# What One Face of Adenosylmethionine Decarboxylase Asks of a Binder

The surface covered here is mostly the faces and edges of β-strands. One stretch, Tyr105 to Gly113, runs along the binder's last strand. Beside it lie Glu6 to Glu12 and Thr77 to Ser81, a patch that mixes greasy side chains such as Ile10 with acidic ones such as Glu6, Glu12 and Glu79. Trp90 and His64 sit at its margins. The target is adenosylmethionine decarboxylase from the TACK group of archaea, an enzyme family that serves polyamine synthesis.

Target sequence: MPEAFEFHVIGELRGIDRSLLVDPEFVYNALVRAVTESGLTLFDVYVHRRGNGVLGVAVIGESHVAVHTWPEHNLVTVEVSSCKDPESTWEVFMILRDLFGAESYNALDLRSGIALVERLKGAAGTTS

The binder is an 81-residue miniprotein. Its first helix lies across the patch, and its fourth strand pairs with the Tyr105 to Gly113 stretch.

Starting binder sequence: QKRRERLERLWEKAKSFSSEIEKFLAYRYGEDVTISMEPTYDEDDDTLEVELTANNGSVYILYLHDDDDDDSIRAYIERRQ

Co-folded model of the target and the binder:
Amino acid sequence: MPEAFEFHVIGELRGIDRSLLVDPEFVYNALVRAVTESGLTLFDVYVHRRGNGVLGVAVIGESHVAVHTWPEHNLVTVEVSSCKDPESTWEVFMILRDLFGAESYNALDLRSGIALVERLKGAAGTTS
Amino acid sequence: QKRRERLERLWEKAKSFSSEIEKFLAYRYGEDVTISMEPTYDEDDDTLEVELTANNGSVYILYLHDDDDDDSIRAYIERRQ
Repeated sequence: MPEAFEFHVIGELRGIDRSLLVDPEFVYNALVRAVTESGLTLFDVYVHRRGNGVLGVAVIGESHVAVHTWPEHNLVTVEVSSCKDPESTWEVFMILRDLFGAESYNALDLRSGIALVERLKGAAGTTS
Repeated sequence: QKRRERLERLWEKAKSFSSEIEKFLAYRYGEDVTISMEPTYDEDDDTLEVELTANNGSVYILYLHDDDDDDSIRAYIERRQ
């Protein structure tokens, strides 16, 4: 059966201790752990202090993981993208949630696979 | 009636993710624009379709599904234009 082949989890981690959000080494290590513990192939991690926060990007097999910390809002924005499967994409997001010690989150589980999504919608309109 | 109310609630939830959708369009397609969202309700499939029109004229269709989690939503997206 045809299905989407690009998987994304995009959201916010909220209620995070500010001390973690200003620490580029913590962000670097969190990205390394979240990607590798999810079974995704890690190529590189780049972190950069930006204003009061940290921008971090992991380059992975078919796409990336990006985080941007906002210490003044106790918040991290997270983007996880992969062509592997939605489960590992979610696992990266949830490991980041746990590592940052977030009190809450929201997340968009977004799937793209150009022509296949149109075919699935036209055929059934169901999720399972 | 109850089905329509669920889809209207799904639409309200989807609107709360508009900035995440804009971020995705920016990094995946290079769209650095605001979007307007226009829903179409398919009662036969319990599916909410949302047409996304970027101010540069690009058009996407978002197919929304309720994942039974108040903190997340599942969507499929395709570019139309």

Both the complexes and the binding outcomes below are computed from models, not measured. Each round tests mutations on the template, the best design so far.

## Alanine in place of Arg28

How would binding to the target shift if the binder took on alanine in place of Arg28? In the template, this helix 1 arginine forms a salt bridge with the target's Glu6.

It would probably weaken, and by a large margin. The model no longer settles on a trustworthy placement, so there are no new contacts to read. Alanine has no charge to offer Glu6, which is the likely reason. The template is unchanged.

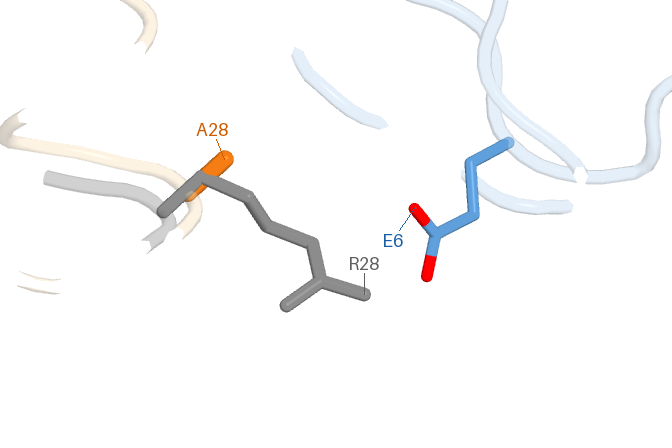
Alanine (orange) in place of the binder's Arg28 (gray), laid onto the earlier design's pose, with the target's Glu6 in blue. Each close-up shows one of several predicted models, with close polar atoms joined by dashes; the discussion ignores those that don't recur across predictions.

## Tyrosine in place of Glu49, tryptophan in place of Tyr63, asparagine in place of Asp71

Up, down, or flat: predicted binding after these three mutations together? Glu49 and Tyr63, on strands 2 and 3, have no steady target contact. Asp71, in the loop before strand 4, packs on Tyr105 and pairs backbone to backbone with Ala107.

Flat, by prediction. Asn71 keeps both contacts, Trp63 now packs on Pro2, and Tyr49 still touches nothing. As the pose shifts, Tyr76 gains a hydrogen bond to Arg111, while Glu20 loses Ile10 and Tyr27 loses His64. Gains and losses may simply offset each other. The template stays.

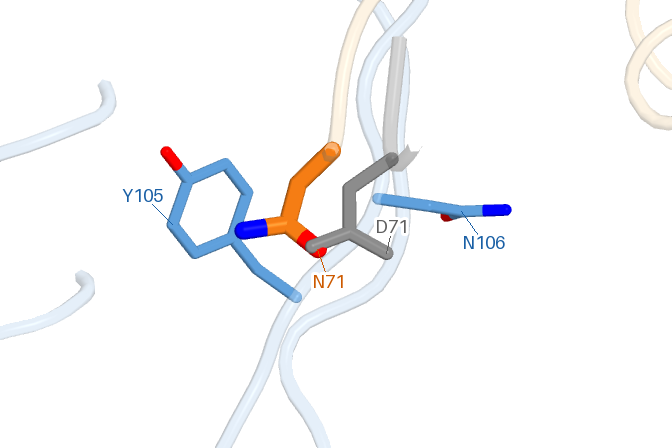
Asparagine in place of the binder's Asp71, near the target's Tyr105 and Asn106.

## Tyrosine in place of Asp69, serine in place of Asp71, asparagine in place of Arg74

Is binding to the target preserved in the variant carrying all three? Asp69 hydrogen-bonds to Tyr105, and Asp71 has the contacts just described. Arg74, on strand 4, packs on Asp109 and Arg111 and forms a salt bridge with Asp109.

No, it's predicted to be greatly reduced, and the binder's placement becomes unreliable. Asparagine cannot replace arginine's charge beside Asp109, which may contribute, but nothing here separates the three mutations. None is kept.

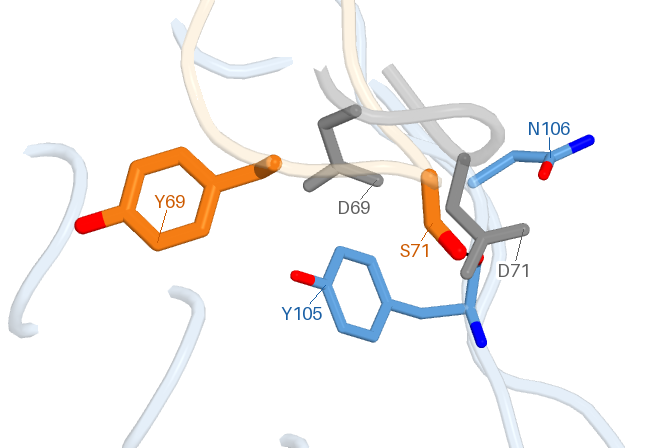
Serine in place of Asp71 and tyrosine in place of Asp69 on the binder, near the target's Tyr105 and Asn106.

## Tyrosine in place of Ala75

Does the variant with tyrosine in place of Ala75 retain less predicted affinity for the target than the template? Ala75 is in the middle of strand 4, where its backbone hydrogen-bonds with the backbones of Asp109 and Arg111.

Yes, it is expected to retain far less, and no dependable pose emerges. Tyrosine is much bulkier than alanine, and probably crowds a place where the two strands run close together. Alanine remains in the template.

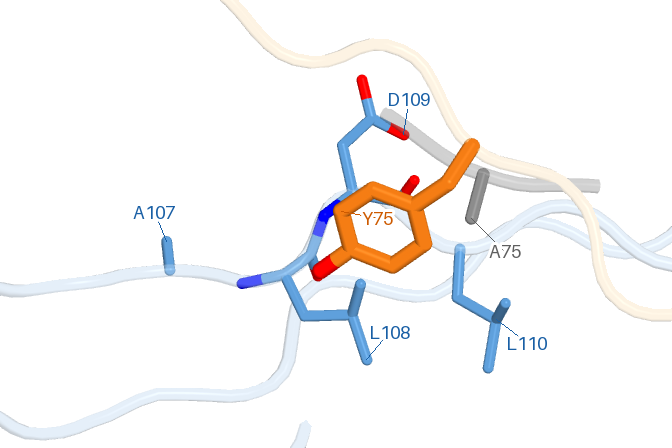
Tyrosine in place of the binder's Ala75, laid onto the earlier design's pose, with the target's Ala107, Leu108, Asp109 and Leu110.

## Phenylalanine in place of Tyr27

Can you tell whether phenylalanine in place of Tyr27 improves or worsens predicted binding? Tyr27, on helix 1, packs on His64.

Neither; it looks neutral in the model. The pose shifts, and Phe27 makes only slight contact with His64. The mutation removes a hydroxyl but leaves an aromatic ring, which may be why so little changes. Tyrosine stays in the template.

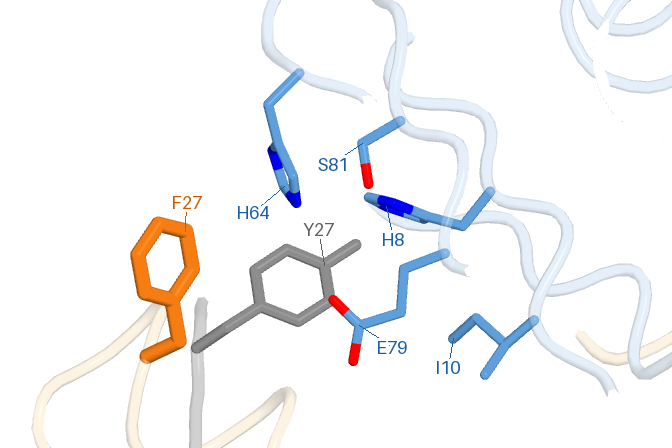
Phenylalanine in place of the binder's Tyr27, near the target's His8, Ile10, His64, Glu79 and Ser81.

## Arginine in place of Lys23

How would binding shift if the binder took on arginine in place of Lys23? The lysine, on helix 1, only grazes Thr77 and Glu79.

It would probably strengthen. Arg23 packs on Thr77, forms a salt bridge with Glu79 and hydrogen-bonds to the backbone of Gly11, although Asp69 loses its hydrogen bond to Tyr105. Both side chains are positive, but arginine is larger and can form more hydrogen bonds, which plausibly explains the firmer hold. Arg23 joins the template.

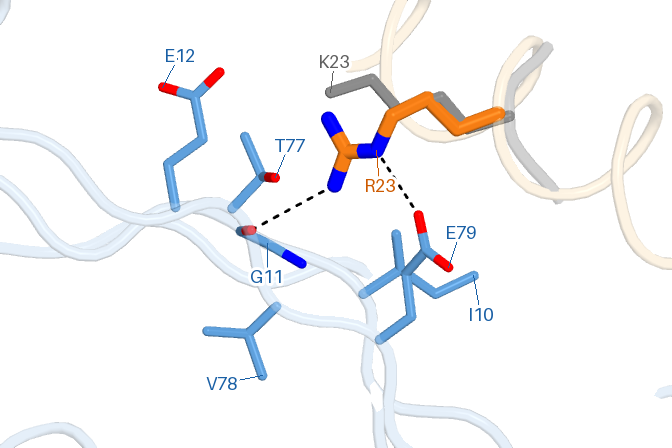
Arginine in place of the binder's Lys23, near the target's Ile10, Gly11, Glu12, Thr77, Val78 and Glu79.

## Glutamine in place of Phe17

Up, down, or flat: predicted binding after glutamine replaces Phe17? This helix 1 phenylalanine packs on Asn106, Ala107 and Leu108.

Down, and steeply, by prediction. The model gives no placement worth interpreting. Glutamine is polar and lacks the ring, so it is probably a poor substitute against Ala107 and Leu108. Phe17 stays.

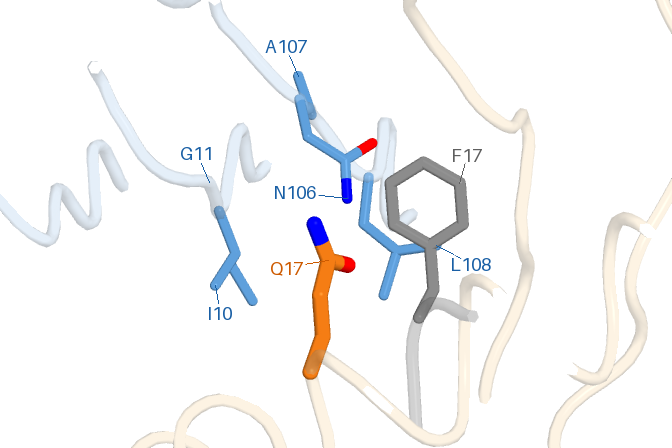
Glutamine in place of the binder's Phe17, near the target's Ile10, Gly11, Asn106, Ala107 and Leu108.

## Leucine in place of Ile73

Is binding to the target preserved with leucine in place of Ile73? The isoleucine, on strand 4, packs on Leu108, and its backbone pairs with Ala107 and Asp109.

Preserved and improved, the prediction says. Leu73 makes the same listed contacts in a slightly shifted pose, so the contacts do not explain the gain. Leucine's different branching may fit better against Leu108. Leu73 enters the template alongside Arg23.

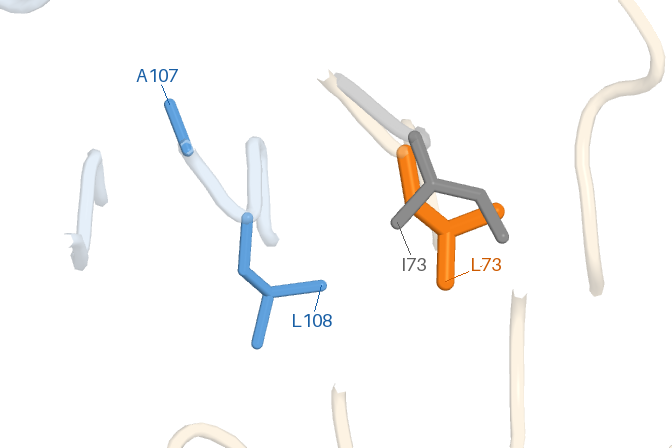
Leucine in place of the binder's Ile73, near the target's Ala107 and Leu108.

## Aspartate in place of Glu20, serine in place of Leu73, isoleucine in place of Glu78

Does this triple variant retain less predicted affinity than the template? Glu20, on helix 1, packs on Ile10 and Leu108 and hydrogen-bonds to Asn106, but sits near the like charge of Glu12. Leu73 has the contacts above, and Glu78 lightly touches Ile114.

Yes, far less is expected, with no believable pose. Serine is too small and polar to replace leucine against Leu108, one plausible contributor among three. The template is untouched.

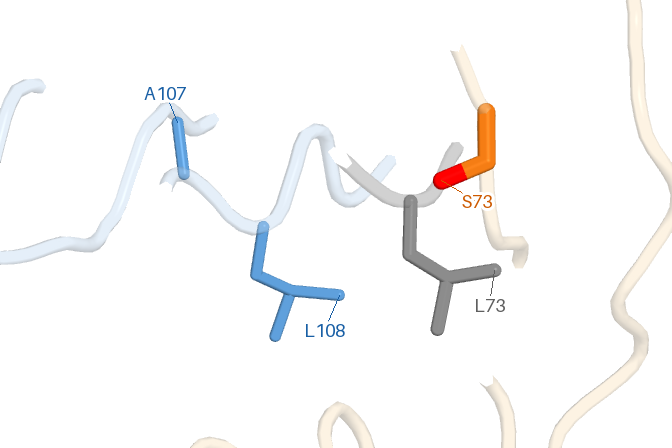
Serine in place of the binder's Leu73, laid onto the earlier design's pose, with the target's Ala107 and Leu108.

## Serine in place of Phe24, asparagine in place of Arg28, asparagine in place of Leu73

Can you tell whether this trio improves or worsens predicted binding? Phe24 packs on His8, Ile10 and Leu110, Arg28 pairs with Glu6, and Leu73 packs on Leu108.

Worsens it, severely, in the model, which finds no stable placement. The mutations remove two greasy side chains and one positive charge, so the loss is unsurprising, though it cannot be divided among them. All three template residues remain.

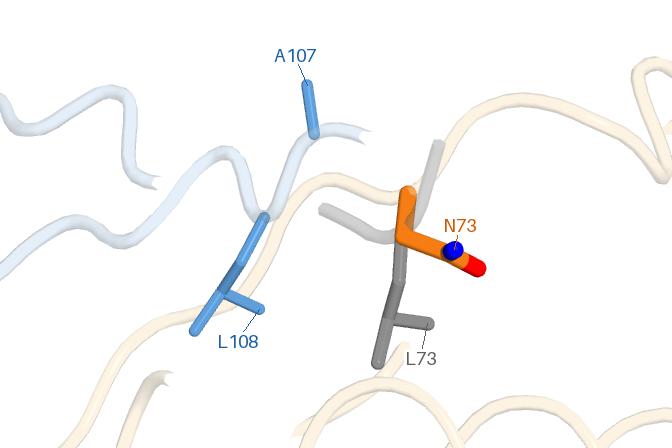
Asparagine in place of the binder's Leu73, laid onto the earlier design's pose, with the target's Ala107 and Leu108.

## Asparagine in place of Glu20

How would binding shift if asparagine alone replaced Glu20, with its contacts to Ile10, Leu108 and Asn106 and its like-charged neighbor Glu12?

It would probably not shift. Asn20 keeps the Asn106 hydrogen bond and the packing on Leu108, and trades its packing on Ile10 for a hydrogen bond to that residue's backbone. Losing a negative charge near Glu12 should help a little, perhaps balancing the lost packing. Glu20 stays for now.

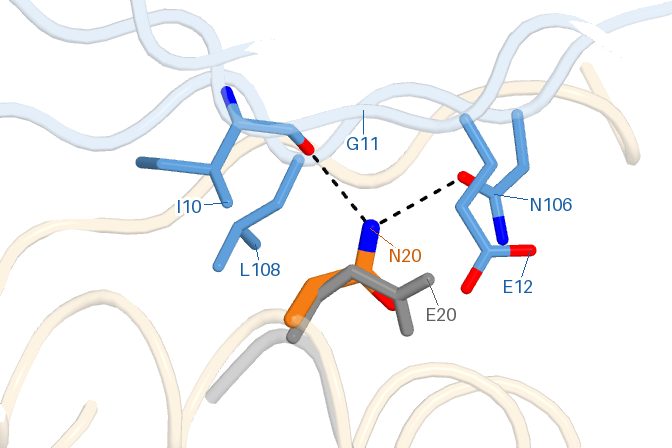
Asparagine in place of the binder's Glu20, near the target's Ile10, Gly11, Glu12, Asn106 and Leu108.

## Leucine in place of Phe17

Up, down, or flat: predicted binding after leucine replaces Phe17, which packs on Asn106, Ala107 and Leu108?

Down, again by a large margin, by prediction. Leu17 touches the same three residues, so its own contacts do not account for the drop. Nearby, Glu20 loses Asn106 and Leu108 but packs on Glu12, and Tyr27 loses Ile10. Leucine is smaller and has no aromatic ring, which may leave the helix less well seated. Phe17 stays.

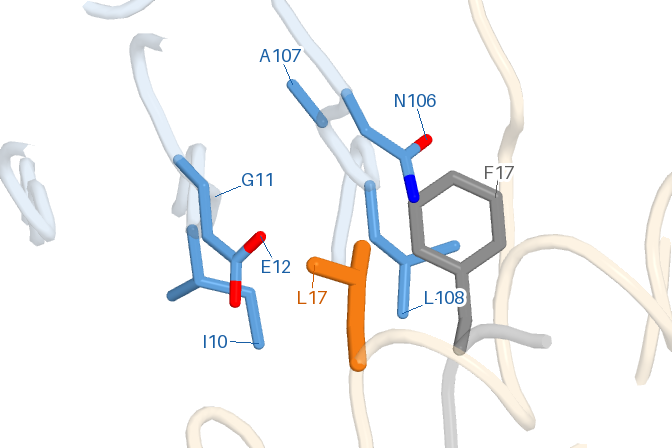
Leucine in place of the binder's Phe17, near the target's Ile10, Gly11, Glu12, Asn106, Ala107 and Leu108.

## Asparagine in place of Asp71

Is binding to the target preserved when asparagine is the only mutation, replacing Asp71 beside Tyr105 and Ala107?

Yes, essentially preserved, according to the model. Asn71 still packs on Tyr105 and keeps its backbone pairing with Ala107. The two side chains are nearly the same size, and the charge seems to matter little here. Asp71 remains in the template.

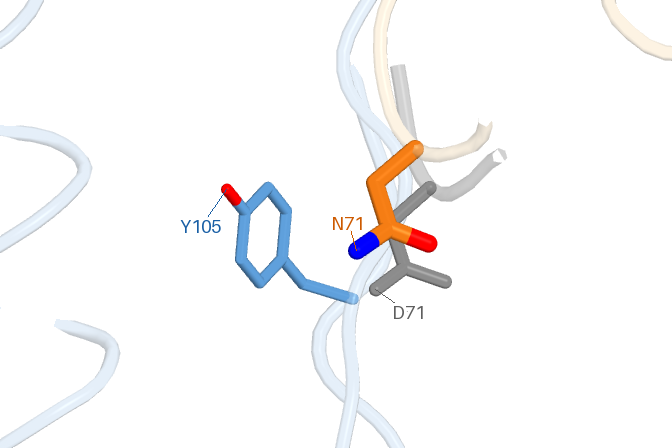
Asparagine in place of the binder's Asp71, near the target's Tyr105.

## Serine in place of Arg74

Does the variant with serine in place of Arg74 retain less predicted affinity than the template? Arg74 packs on Asp109 and Arg111 and has its salt bridge with Asp109.

Yes, it is expected to retain clearly less. Ser74 only brushes Asp109, and neighboring Ser72 loses its packing on Trp90. Serine is short and uncharged, so losing the salt bridge is the likely cause. Arg74 stays.

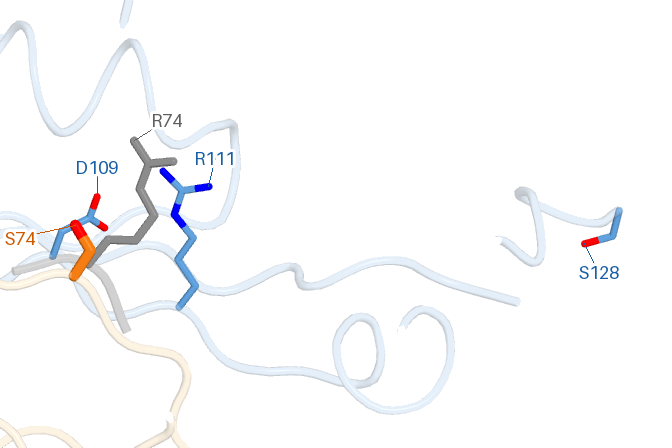
Serine in place of the binder's Arg74, near the target's Asp109, Arg111 and Ser128.

## Tyrosine in place of Leu64

Can you tell whether tyrosine in place of Leu64 improves or worsens predicted binding? Leu64, on strand 3, has no steady target contact.

Worsens it, by a wide margin, in the model. Tyr64 does not touch the target either, yet the whole pose is different. Contacts cannot explain this; a larger, more polar side chain may disturb the binder's own packing. Leu64 stays.

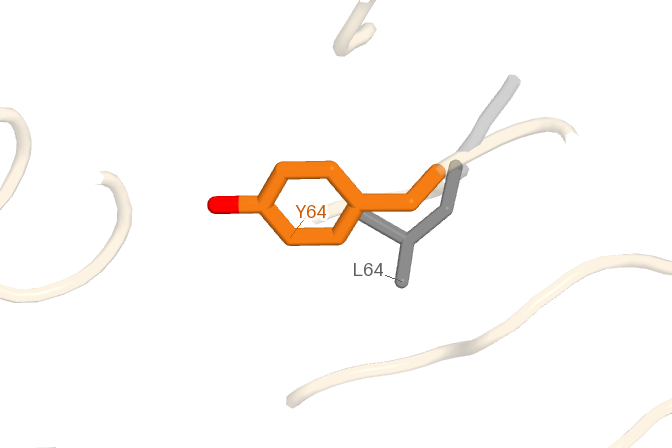
Tyrosine in place of the binder's Leu64, with the old binder laid onto the new pose; no target residue is close enough to be drawn.

## Aspartate in place of Tyr63, isoleucine in place of Leu73, methionine in place of Glu78

How would binding shift if the binder took on these three together? Tyr63 has no steady target contact, Leu73 packs on Leu108, and Glu78 lightly touches Ile114.

It would likely weaken, plainly though not drastically. Ile73 repeats leucine's contacts, Met78 now packs on Ile114, and Asp63 touches nothing. The contacts therefore do not explain the loss. Returning to isoleucine at 73 may contribute, but the round cannot isolate it. The template holds.

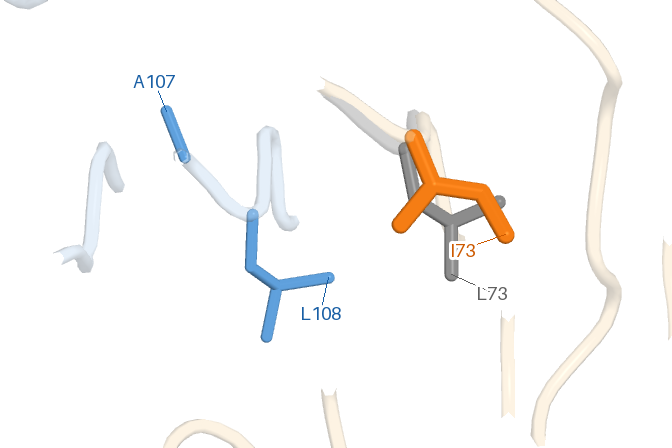
Isoleucine in place of the binder's Leu73, near the target's Ala107 and Leu108.

## Tryptophan in place of Tyr27

Up, down, or flat: predicted binding after tryptophan replaces Tyr27? In the current template, the tyrosine packs on Ile10, His64 and Glu79 and hydrogen-bonds to Ser81.

Flat, by prediction. Trp27 packs on His64 and Ser81 only. Elsewhere, Glu78 gains packing on Ile114 and Glu20 loses its hydrogen bond to Asn106. An aromatic ring is again retained, which may be what the site chiefly needs. Tyr27 stays.

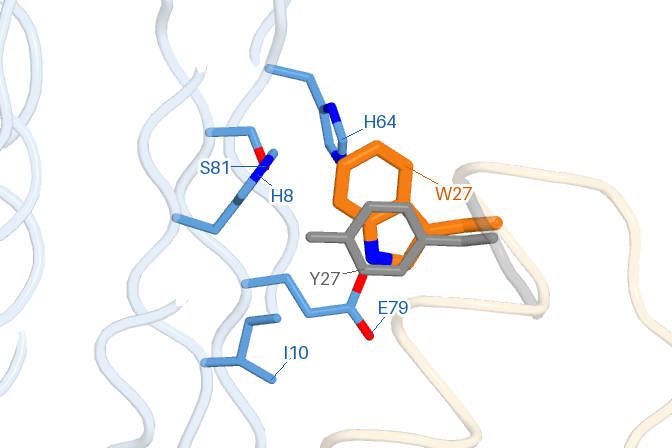
Tryptophan in place of the binder's Tyr27, near the target's His8, Ile10, His64, Glu79 and Ser81.

## Glutamine in place of Phe17, methionine in place of Tyr27, serine in place of Arg74

Is binding to the target preserved in this triple variant? Phe17 packs on Asn106, Ala107 and Leu108, Tyr27 has the contacts just listed, and Arg74 pairs with Asp109.

No, it's predicted to be greatly reduced, with no pose to rely on. Glutamine at 17 and serine at 74 each lowered predicted binding alone, so the result fits, but methionine's share remains unknown. Nothing is carried forward.

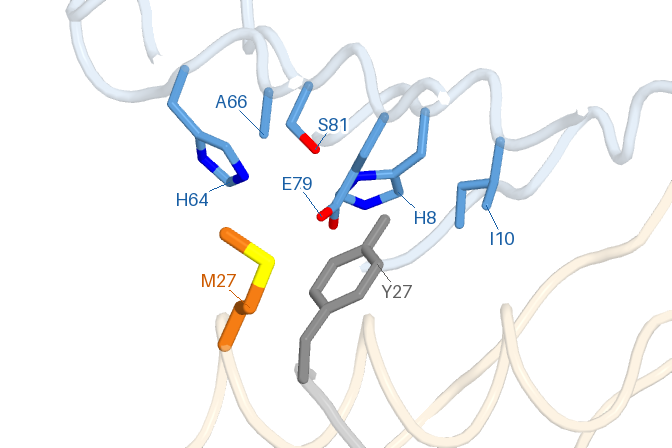
Methionine in place of the binder's Tyr27, near the target's His8, Ile10, His64, Ala66, Glu79 and Ser81.

## Asparagine in place of Glu20, arginine in place of Glu51, valine in place of Ser72

Does this variant retain less predicted affinity than the template? Glu20 has its contacts with Ile10, Leu108 and Asn106. Glu51, on strand 2, has no steady target contact, and Ser72, on strand 4, packs on Trp90 and Ala107.

No, it is expected to hold more. Asn20 makes the same contacts as when tested alone, Arg51 touches nothing, and Val72 keeps Trp90 but loses Ala107. Arg74 also loses its packing on Arg111. Valine is greasier than serine and may suit Trp90 better, but the gain cannot be assigned to one mutation. All three enter the template.

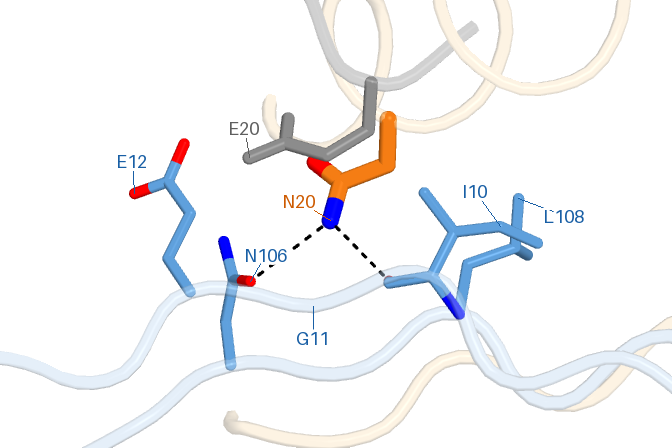
Asparagine in place of the binder's Glu20, near the target's Ile10, Gly11, Glu12, Asn106 and Leu108.

## The best design

This last template is the overall best, and is predicted to bind far better than the start. It carries Asn20, Arg23, Arg51, Val72 and Leu73.

Final binder sequence: QKRRERLERLWEKAKSFSSNIERFLAYRYGEDVTISMEPTYDEDDDTLEVRLTANNGSVYILYLHDDDDDDVLRAYIERRQ

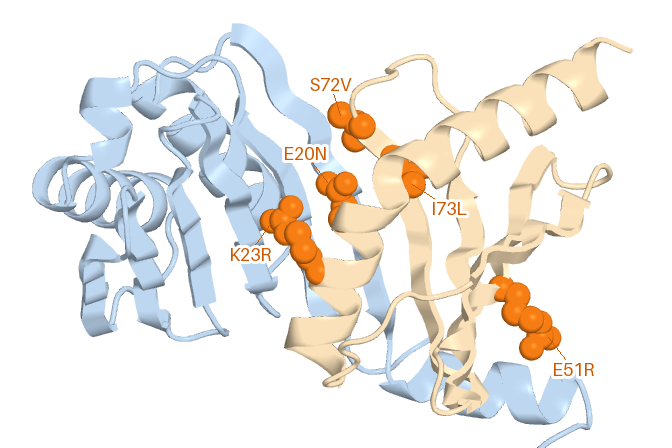
The whole final complex, with the target in pale blue, the binder in pale orange and the side chains that differ from the start as orange spheres.

## What this target wants from a binder

The predictions favor a helix that is greasy at its center and positively charged toward the target's acidic residues. Position 17 calls for phenylalanine: both glutamine and leucine cost a great deal. Phe24 fills a similar role against His8, Ile10 and Leu110, though it was replaced only in company. Position 28 needs a positive charge for Glu6, and position 23 favors arginine over lysine beside Glu79. Position 27 accepts tyrosine, phenylalanine or tryptophan alike; methionine appeared only within a failing group. Position 20 tolerates glutamate or asparagine.

On the strand, backbone pairing with Ala107, Asp109 and Arg111 goes with particular side chains. Position 73 favors leucine over isoleucine against Leu108, and the groups containing serine or asparagine there fared badly. Position 74 wants arginine for Asp109. Position 75 should stay small, since tyrosine is strongly disfavored. Position 71 accepts aspartate or asparagine, while valine at 72 is promising but unproven on its own.

What to avoid, then, is polar replacement of the greasy contacts, loss of the positive charges facing Glu6 and Asp109, and bulk at position 75. Leu64 adds a caution: a residue that never touches the target can still matter to the predicted binding.